The binder covers the C-terminal end of LptC, the periplasmic protein of the LPS export ABC transporter, here from a Rhodothermaceae bacterium. This surface is made mostly of β-strands, with hydrophobic side chains set among charged ones, and it ends in a short polar tail. The binder is a 79-residue minibinder. All structures and effects described here come from computational prediction, and real binding may differ.

Target sequence: MISQADSDLDESLPRLRISADHVQWVGESDTTIQHLQGLEKKVEVVIHDSTGAFSALLKADHVIYYKDEEYFIAEGGVLIETDDDRTLATERIGWWERDQLLRTDEFVHITTPEEIVSGMGLEATEDLSTYQIGRFRAEIMIDQ

Starting binder sequence: MLKVIIYDPEAELSEDGKYLFLLFNLDVDGKEFFDVHATFDLKTQSIVDVSDDKGELVSYLKHSQILKIVKVVSRVIPN

Modelled complex:
Amino acid sequence: MISQADSDLDESLPRLRISADHVQWVGESDTTIQHLQGLEKKVEVVIHDSTGAFSALLKADHVIYYKDEEYFIAEGGVLIETDDDRTLATERIGWWERDQLLRTDEFVHITTPEEIVSGMGLEATEDLSTYQIGRFRAEIMIDQ
Amino acid sequence: MLKVIIYDPEAELSEDGKYLFLLFNLDVDGKEFFDVHATFDLKTQSIVDVSDDKGELVSYLKHSQILKIVKVVSRVIPN
């Protein structure tokens, strides 16, 4: 059995705690690209804020880490859940860890305590506190 | 509570970057409002003007309700 994500990732990415069933380096002479795969369980990435508190949990079938770019691609049933009840579901999303930004051109479904929004394309902060969506449909409740 | 569905939103940014020109449709508890146009001031987060094709929206909802809706619409990526 191939073990969970190792401590080398944790050392270079102090905000993150990563769990995966399988980790593979890609490229014959380049060790800066990692594929993280979930076989029995999805890949899980726990994201902490600058104070060290839990901020968000990302789950996906497959996560690719480009170390030199500090850039992640998550794909396959991607689900992001924040500490304040915001969720995002999509099939593939890019994540610039240094900038704390998420971006996808795929369909997204976002649920928050205030609204339900679906659309094609997203630019957001990793905690989903701020986001812009392409052509969308939204459902909200307003006070009378 | 009123259930509001926002659909087909479009946005265009003004040349000076100060305003969003929004176009969208609404369903408010089953009542439809088509071709809603709103000008949204990005700095003040307020509505400059708003209208719909039949001119019924501003008498149907309070300004605060319309503002909440327009703030959600303002999240659309501009053309």

At the start, the binder's first strand pairs with the target's last, through backbone hydrogen bonds from L2, V4 and I6 to target I142, I140 and A138. The binder's second helix lies alongside, with Q65 and K68 against target I142, V72 and V76 against target F136, and R75 forming a salt bridge with target E115. Each step changes the binder and is compared with the parent sequence, the best design up to that point.

The first step, K3→R with P9→V, is predicted to be very harmful. In the parent sequence, K3 forms a salt bridge with target E139 and lies against M141, while the loop residue P9 rests on target F136. The variant cannot be placed reliably on the target. Arginine keeps the charge, so losing proline's rigidity is a plausible cause, but the two changes are not separated.

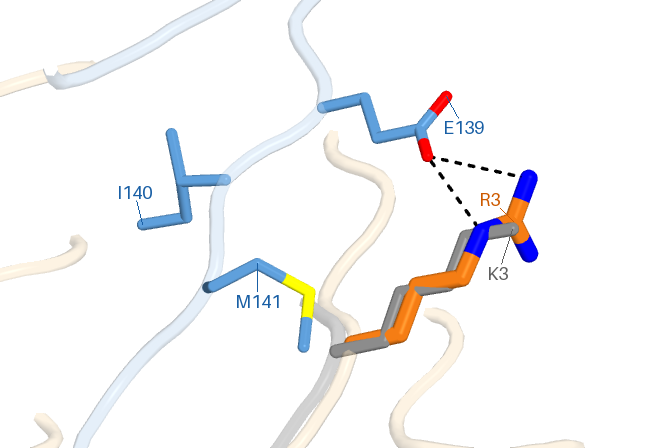
K3→R beside target E139, I140 and M141, with the old side chain gray, the new one orange and target residues blue. The close-ups each come from a single predicted structure, whose polar contacts are dashed; the text goes by what most predictions agree on, which may be fewer bonds.

K62→I with Q65→M is predicted to be harmless, though no improvement. Loop residue K62 and helix residue Q65 give up hydrogen bonds to the backbone of target Q144 and D143. I62 finds no lasting contact, but M65 lies against target I142 and Q144, and binder I69 also reaches I142. Hydrophobic contact may be making up for the lost polar bonds.

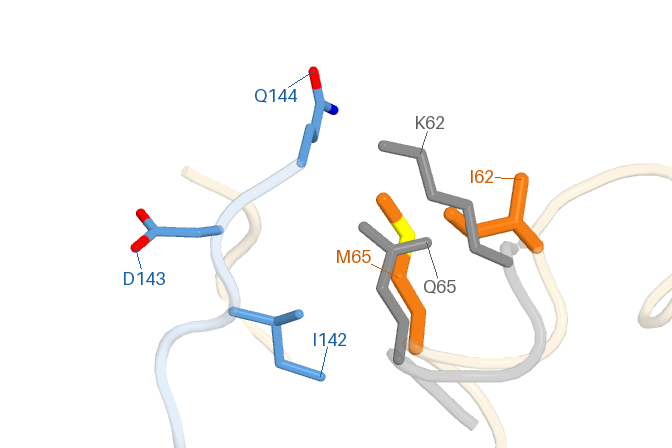
Q65→M and K62→I with target I142, D143 and Q144.

L42→R with V58→T is expected to help. Position 42 is in a loop and 58 in the first helix, and neither holds a contact with the target before or after. The interface does not explain the gain, and both changes enter the parent sequence.

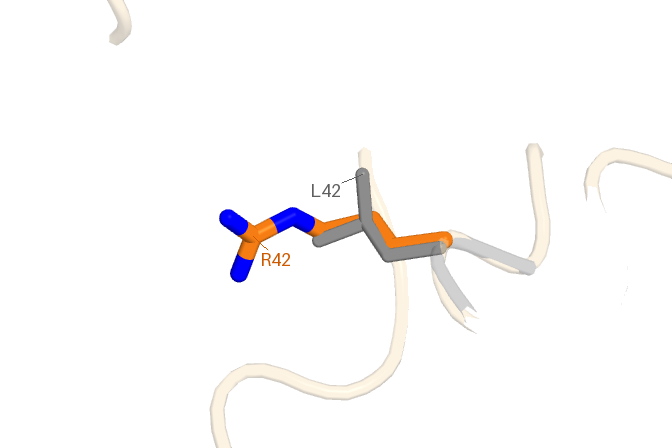
L42→R, with no target residue near enough to be drawn.

The predicted effect of I5→D with Q65→G is negative. Strand residue I5 rests on target R137, whereas aspartate puts a negative charge near target E139. Glycine at 65 loses the bond to target D143 and hardly reaches I142. Charge repulsion and a more flexible helix could each contribute.

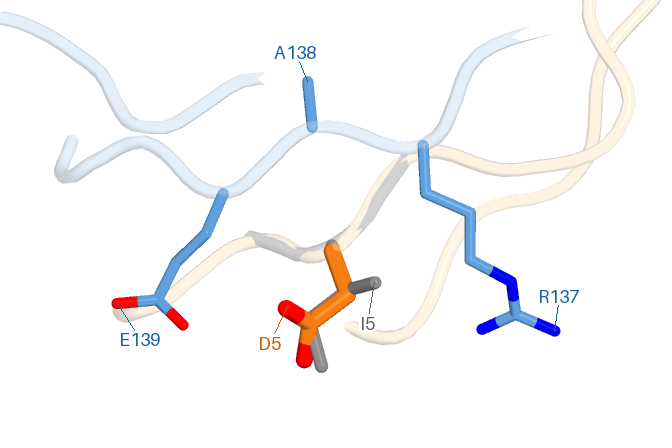
I5→D with target R137, A138 and E139.

E15→K has an essentially neutral predicted effect. This loop position makes no steady contact with the target with either charge, and the parent sequence keeps glutamate.

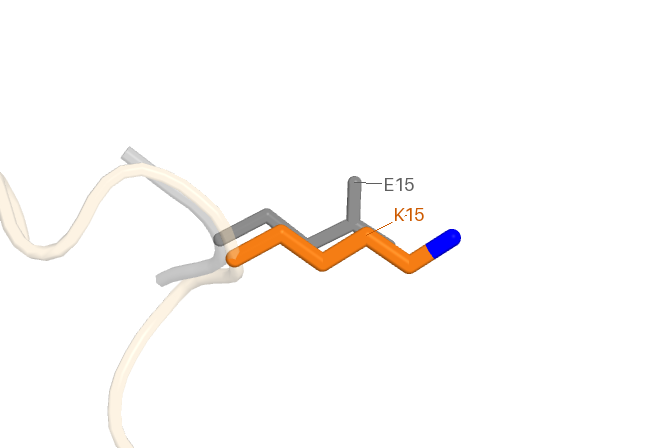
E15→K, with no target residue close enough to show.

Q65→F with I69→R is predicted to diminish binding sharply. In the parent sequence, Q65 lies on target I142 and bonds to the D143 backbone, and I69, a helical turn away, only grazes target I140 and I142. No trustworthy arrangement emerges for the variant. A bulky ring and a charge may be hard to fit beside these isoleucines.

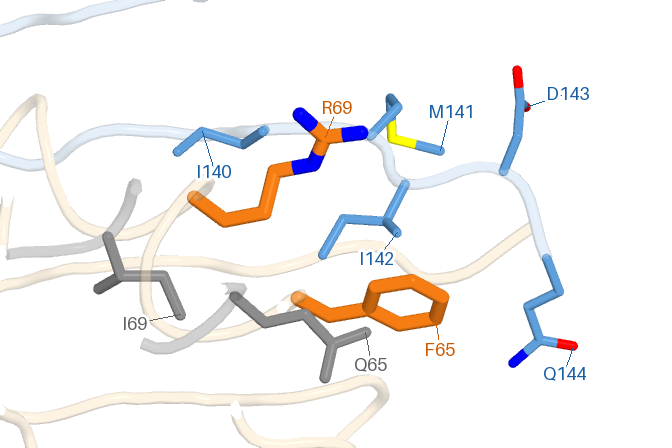
Q65→F and I69→R with target residues I140 through Q144.

I6→N, made alone, is expected to hurt. Asparagine keeps the strand's backbone bond to target A138 but no longer packs against that residue. Binder V4 also loses its packing on target I140, and V72 on F136. The likely lesson is that backbone pairing needs a hydrophobic side chain here to support the packing around it.

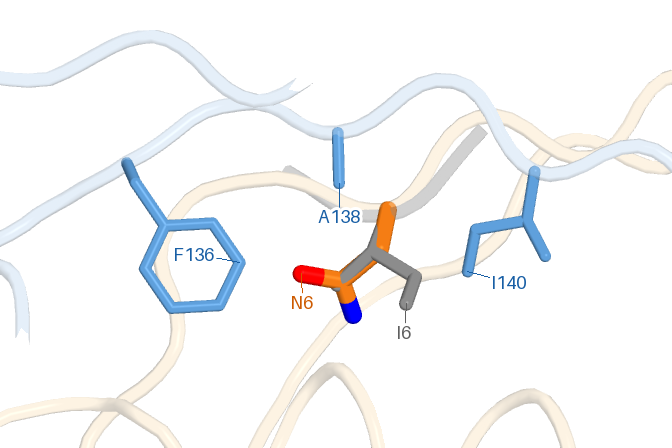
I6→N with target F136, A138 and I140.

Q65→V with V76→S gives a much poorer predicted binder. V65 still meets target I142 but cannot make glutamine's hydrogen bond. At the far end of the helix, V76 sits on target F136, which serine only brushes. Binder L2 and V4 also lose their packing on I142. Both ends of the helix seem to grip less well, and neither change can be singled out.

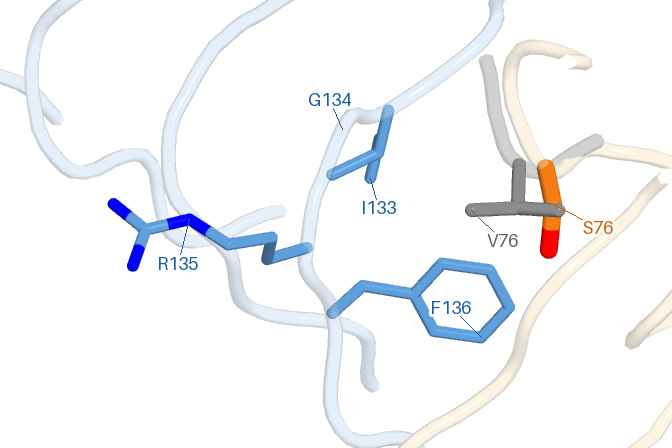
V76→S with target I133, G134, R135 and F136.

L2→N with Q65→R is predicted to be harmful. N2 keeps the backbone bond and packing with target I142 but leaves Q144. R65 reaches further than glutamine, bonding to the backbone of both target D143 and Q144, while binder K68 loses its bond to target M141. Extra bonding to a chain end, which is probably mobile, may be worth little.

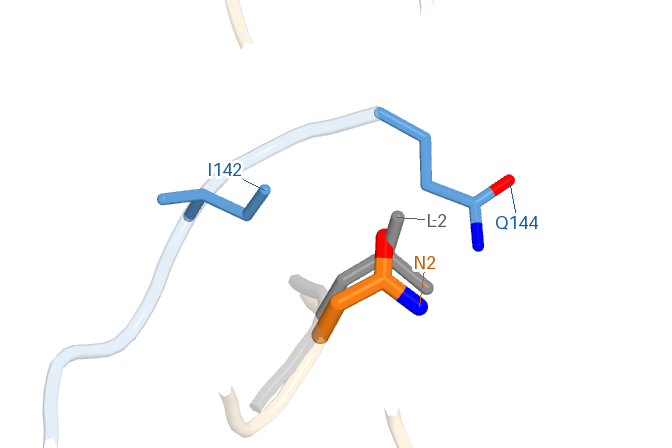
L2→N with target I142 and Q144.

For Y7→I with I77→V, the predicted effect is strongly negative. In the parent sequence, strand residue Y7 lightly touches target F136 and R137. I77, just past the helix, lies across target Q132, I133 and G134 and forms a backbone bond with I133. The variant's placement is too uncertain to show which smaller side chain matters.

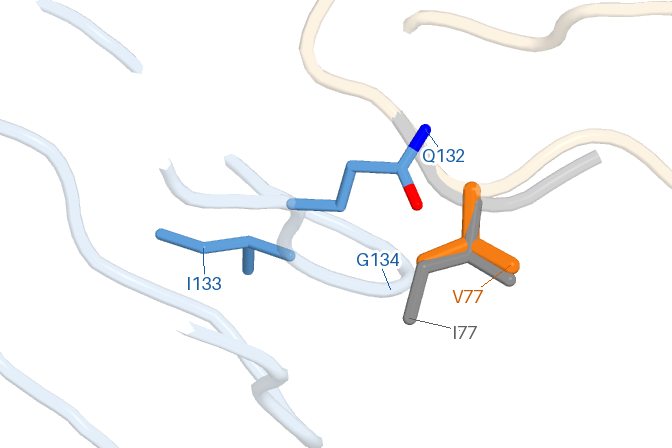
I77→V with target Q132, I133 and G134.

L2→E with V76→I is predicted to boost binding, and both changes pass into the parent sequence. E2 meets target I142 and Q144 as leucine did, with the same backbone bond, and I76 stays on target F136. Isoleucine's extra carbon may fit that ring better, but the contacts change too little to assign credit.

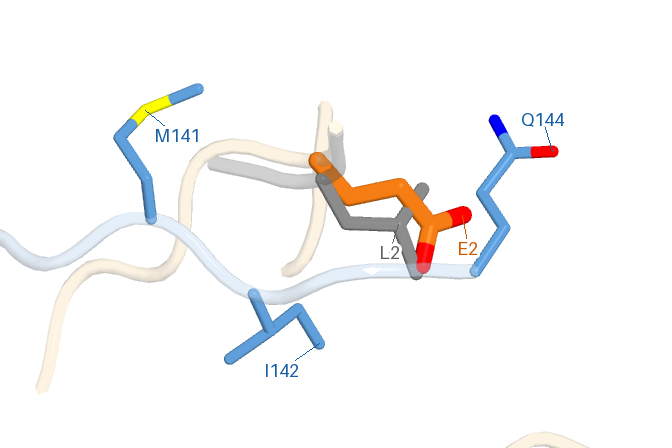
L2→E with target M141, I142 and Q144.

E2→M with I76→V is expected to hurt. Both positions keep their partners, target I142 and Q144 for M2 and target F136 for V76. Elsewhere, binder E10 loses a salt bridge to target R135, and binder L61 comes away from I142. The cost may lie in these indirect shifts.

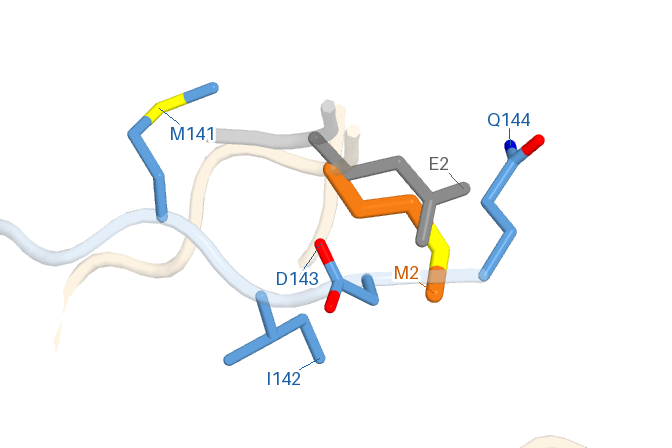
E2→M with target M141, I142, D143 and Q144.

On its own, I76→R makes a far poorer predicted binder. The arginine still touches target F136 and gains a salt bridge to E115, a hydrogen bond and packing with Y131, and a backbone bond with I133. These are largely the partners R75 had at the start, so the helix end appears to shift. R75 loses its packing on Y131, and the E10 salt bridge goes too. The new polar contacts apparently do not repay replacing a compact hydrophobic group beside F136.

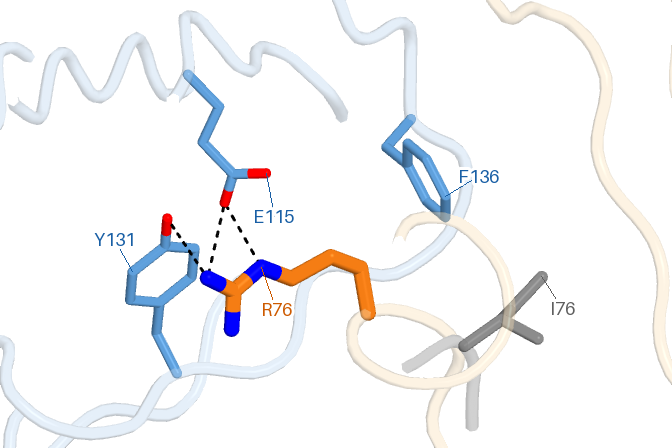
I76→R with target E115, Y131 and F136, the old binder superimposed on the new pose.

V72→F is predicted to be helpful and joins the parent sequence. Valine at this helix position packs only on target I140, whereas phenylalanine spans target E115, V117, F136, A138 and I140. The ring probably fills a largely hydrophobic hollow that valine leaves open. Its neighbors adjust, with binder I6 moving from target A138 to I140 and Y7 settling on target R137.

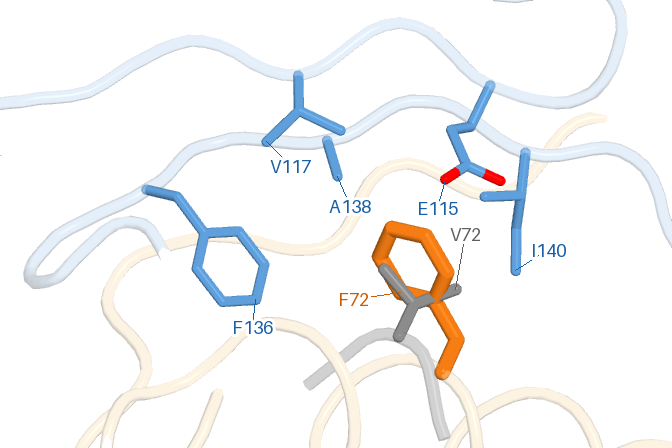
V72→F among target E115, V117, F136, A138 and I140.

M1→A leaves predicted binding about where it was. Methionine lies along target M141, I142 and D143, and alanine only skims this region, so the terminal side chain seems to add little. M1 stays.

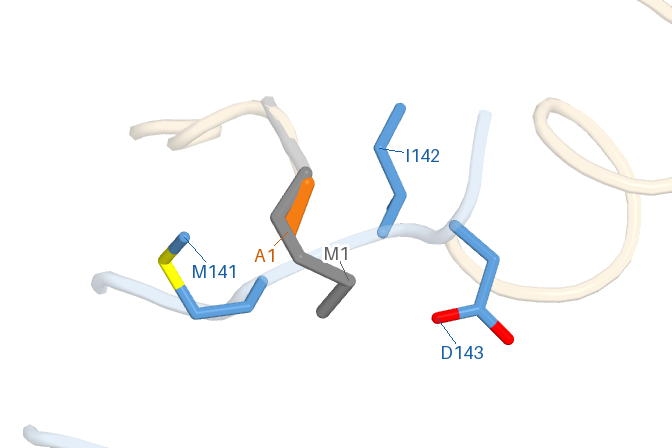
M1→A with target M141, I142 and D143.

E2→L with S74→A is predicted to be harmless and is not kept. Leucine makes the same contacts with target I142 and Q144 as glutamate, and helix position 74 stays clear of the target. This hints that the earlier paired gain owed more to I76 than to E2, although the background now differs.

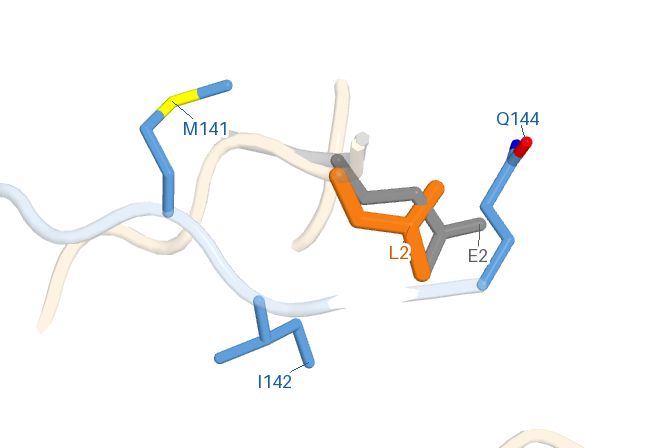
E2→L with target M141, I142 and Q144.

The predicted effect of R75→H with I76→V is close to neutral, and the parent sequence stands. Histidine gives up the salt bridge to target E115 and only grazes Y131 and Q132. V76 retains isoleucine's packing on target Y131 and F136 and its backbone bond to I133. With F72 present, neither the salt bridge nor the extra carbon looks essential.

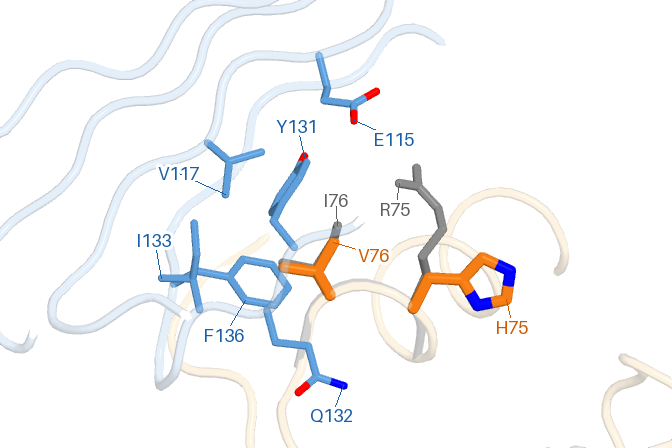
I76→V and R75→H with target E115, V117, Y131, Q132, I133 and F136.

E2→V with I76→M is predicted to diminish binding. V2 keeps its backbone bond to target I142 but stops packing on it. M76 adds target V117 to Y131 and F136, yet loses the backbone bond to I133, and binder P78 slips off I133 as well. A long, flexible side chain may seat the helix end less well than a β-branched one, though V2 could share the blame.

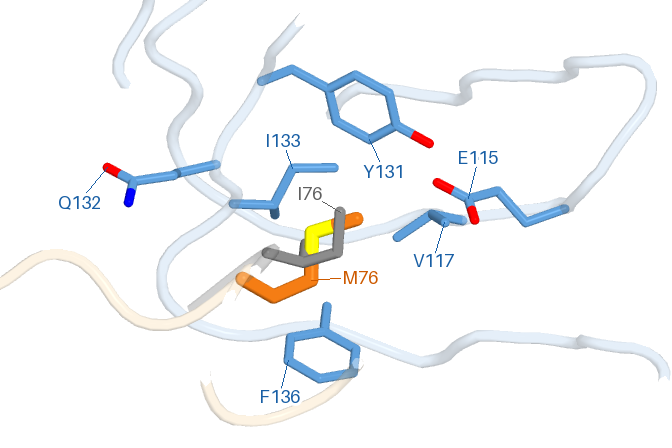
I76→M with target E115, V117, Y131, Q132, I133 and F136.

The best design overall is the one reached with V72→F, which also carries L2→E, L42→R, V58→T and V76→I. It is a far better predicted binder than the starting design, and its interface is modelled with confidence.

Final binder sequence: MEKVIIYDPEAELSEDGKYLFLLFNLDVDGKEFFDVHATFDRKTQSIVDVSDDKGELTSYLKHSQILKIVKFVSRIIPN

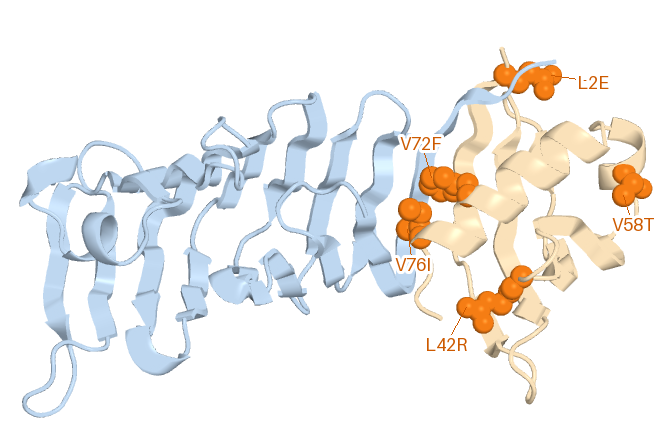
The whole final complex, with the target pale blue, the binder pale orange and the side chains that differ from the start as orange spheres.

For this target, the predictions favor a strand that pairs with target A138, I140 and I142 through the backbone of binder positions 6, 4 and 2, with a helix covering the hydrophobic surface beside it. The clearest side-chain preferences are a hydrophobic residue at 6, phenylalanine at 72 between target V117, F136 and I140, and isoleucine or valine at 76 against target Y131 and F136. Position 2 accepts glutamate or leucine, and position 65 suits glutamine or perhaps methionine over target I142. The side chains at 1, 15, 62, 74 and 75 appear more forgiving.

The predictions disfavor asparagine at 6 and arginine at 76, even when backbone bonds survive or salt bridges appear. On the weaker evidence of paired changes, they also argue against an acid at 5 near target E139, serine or methionine at 76, and a charge at 69, and they suggest caution in altering K3, Y7, P9 or I77.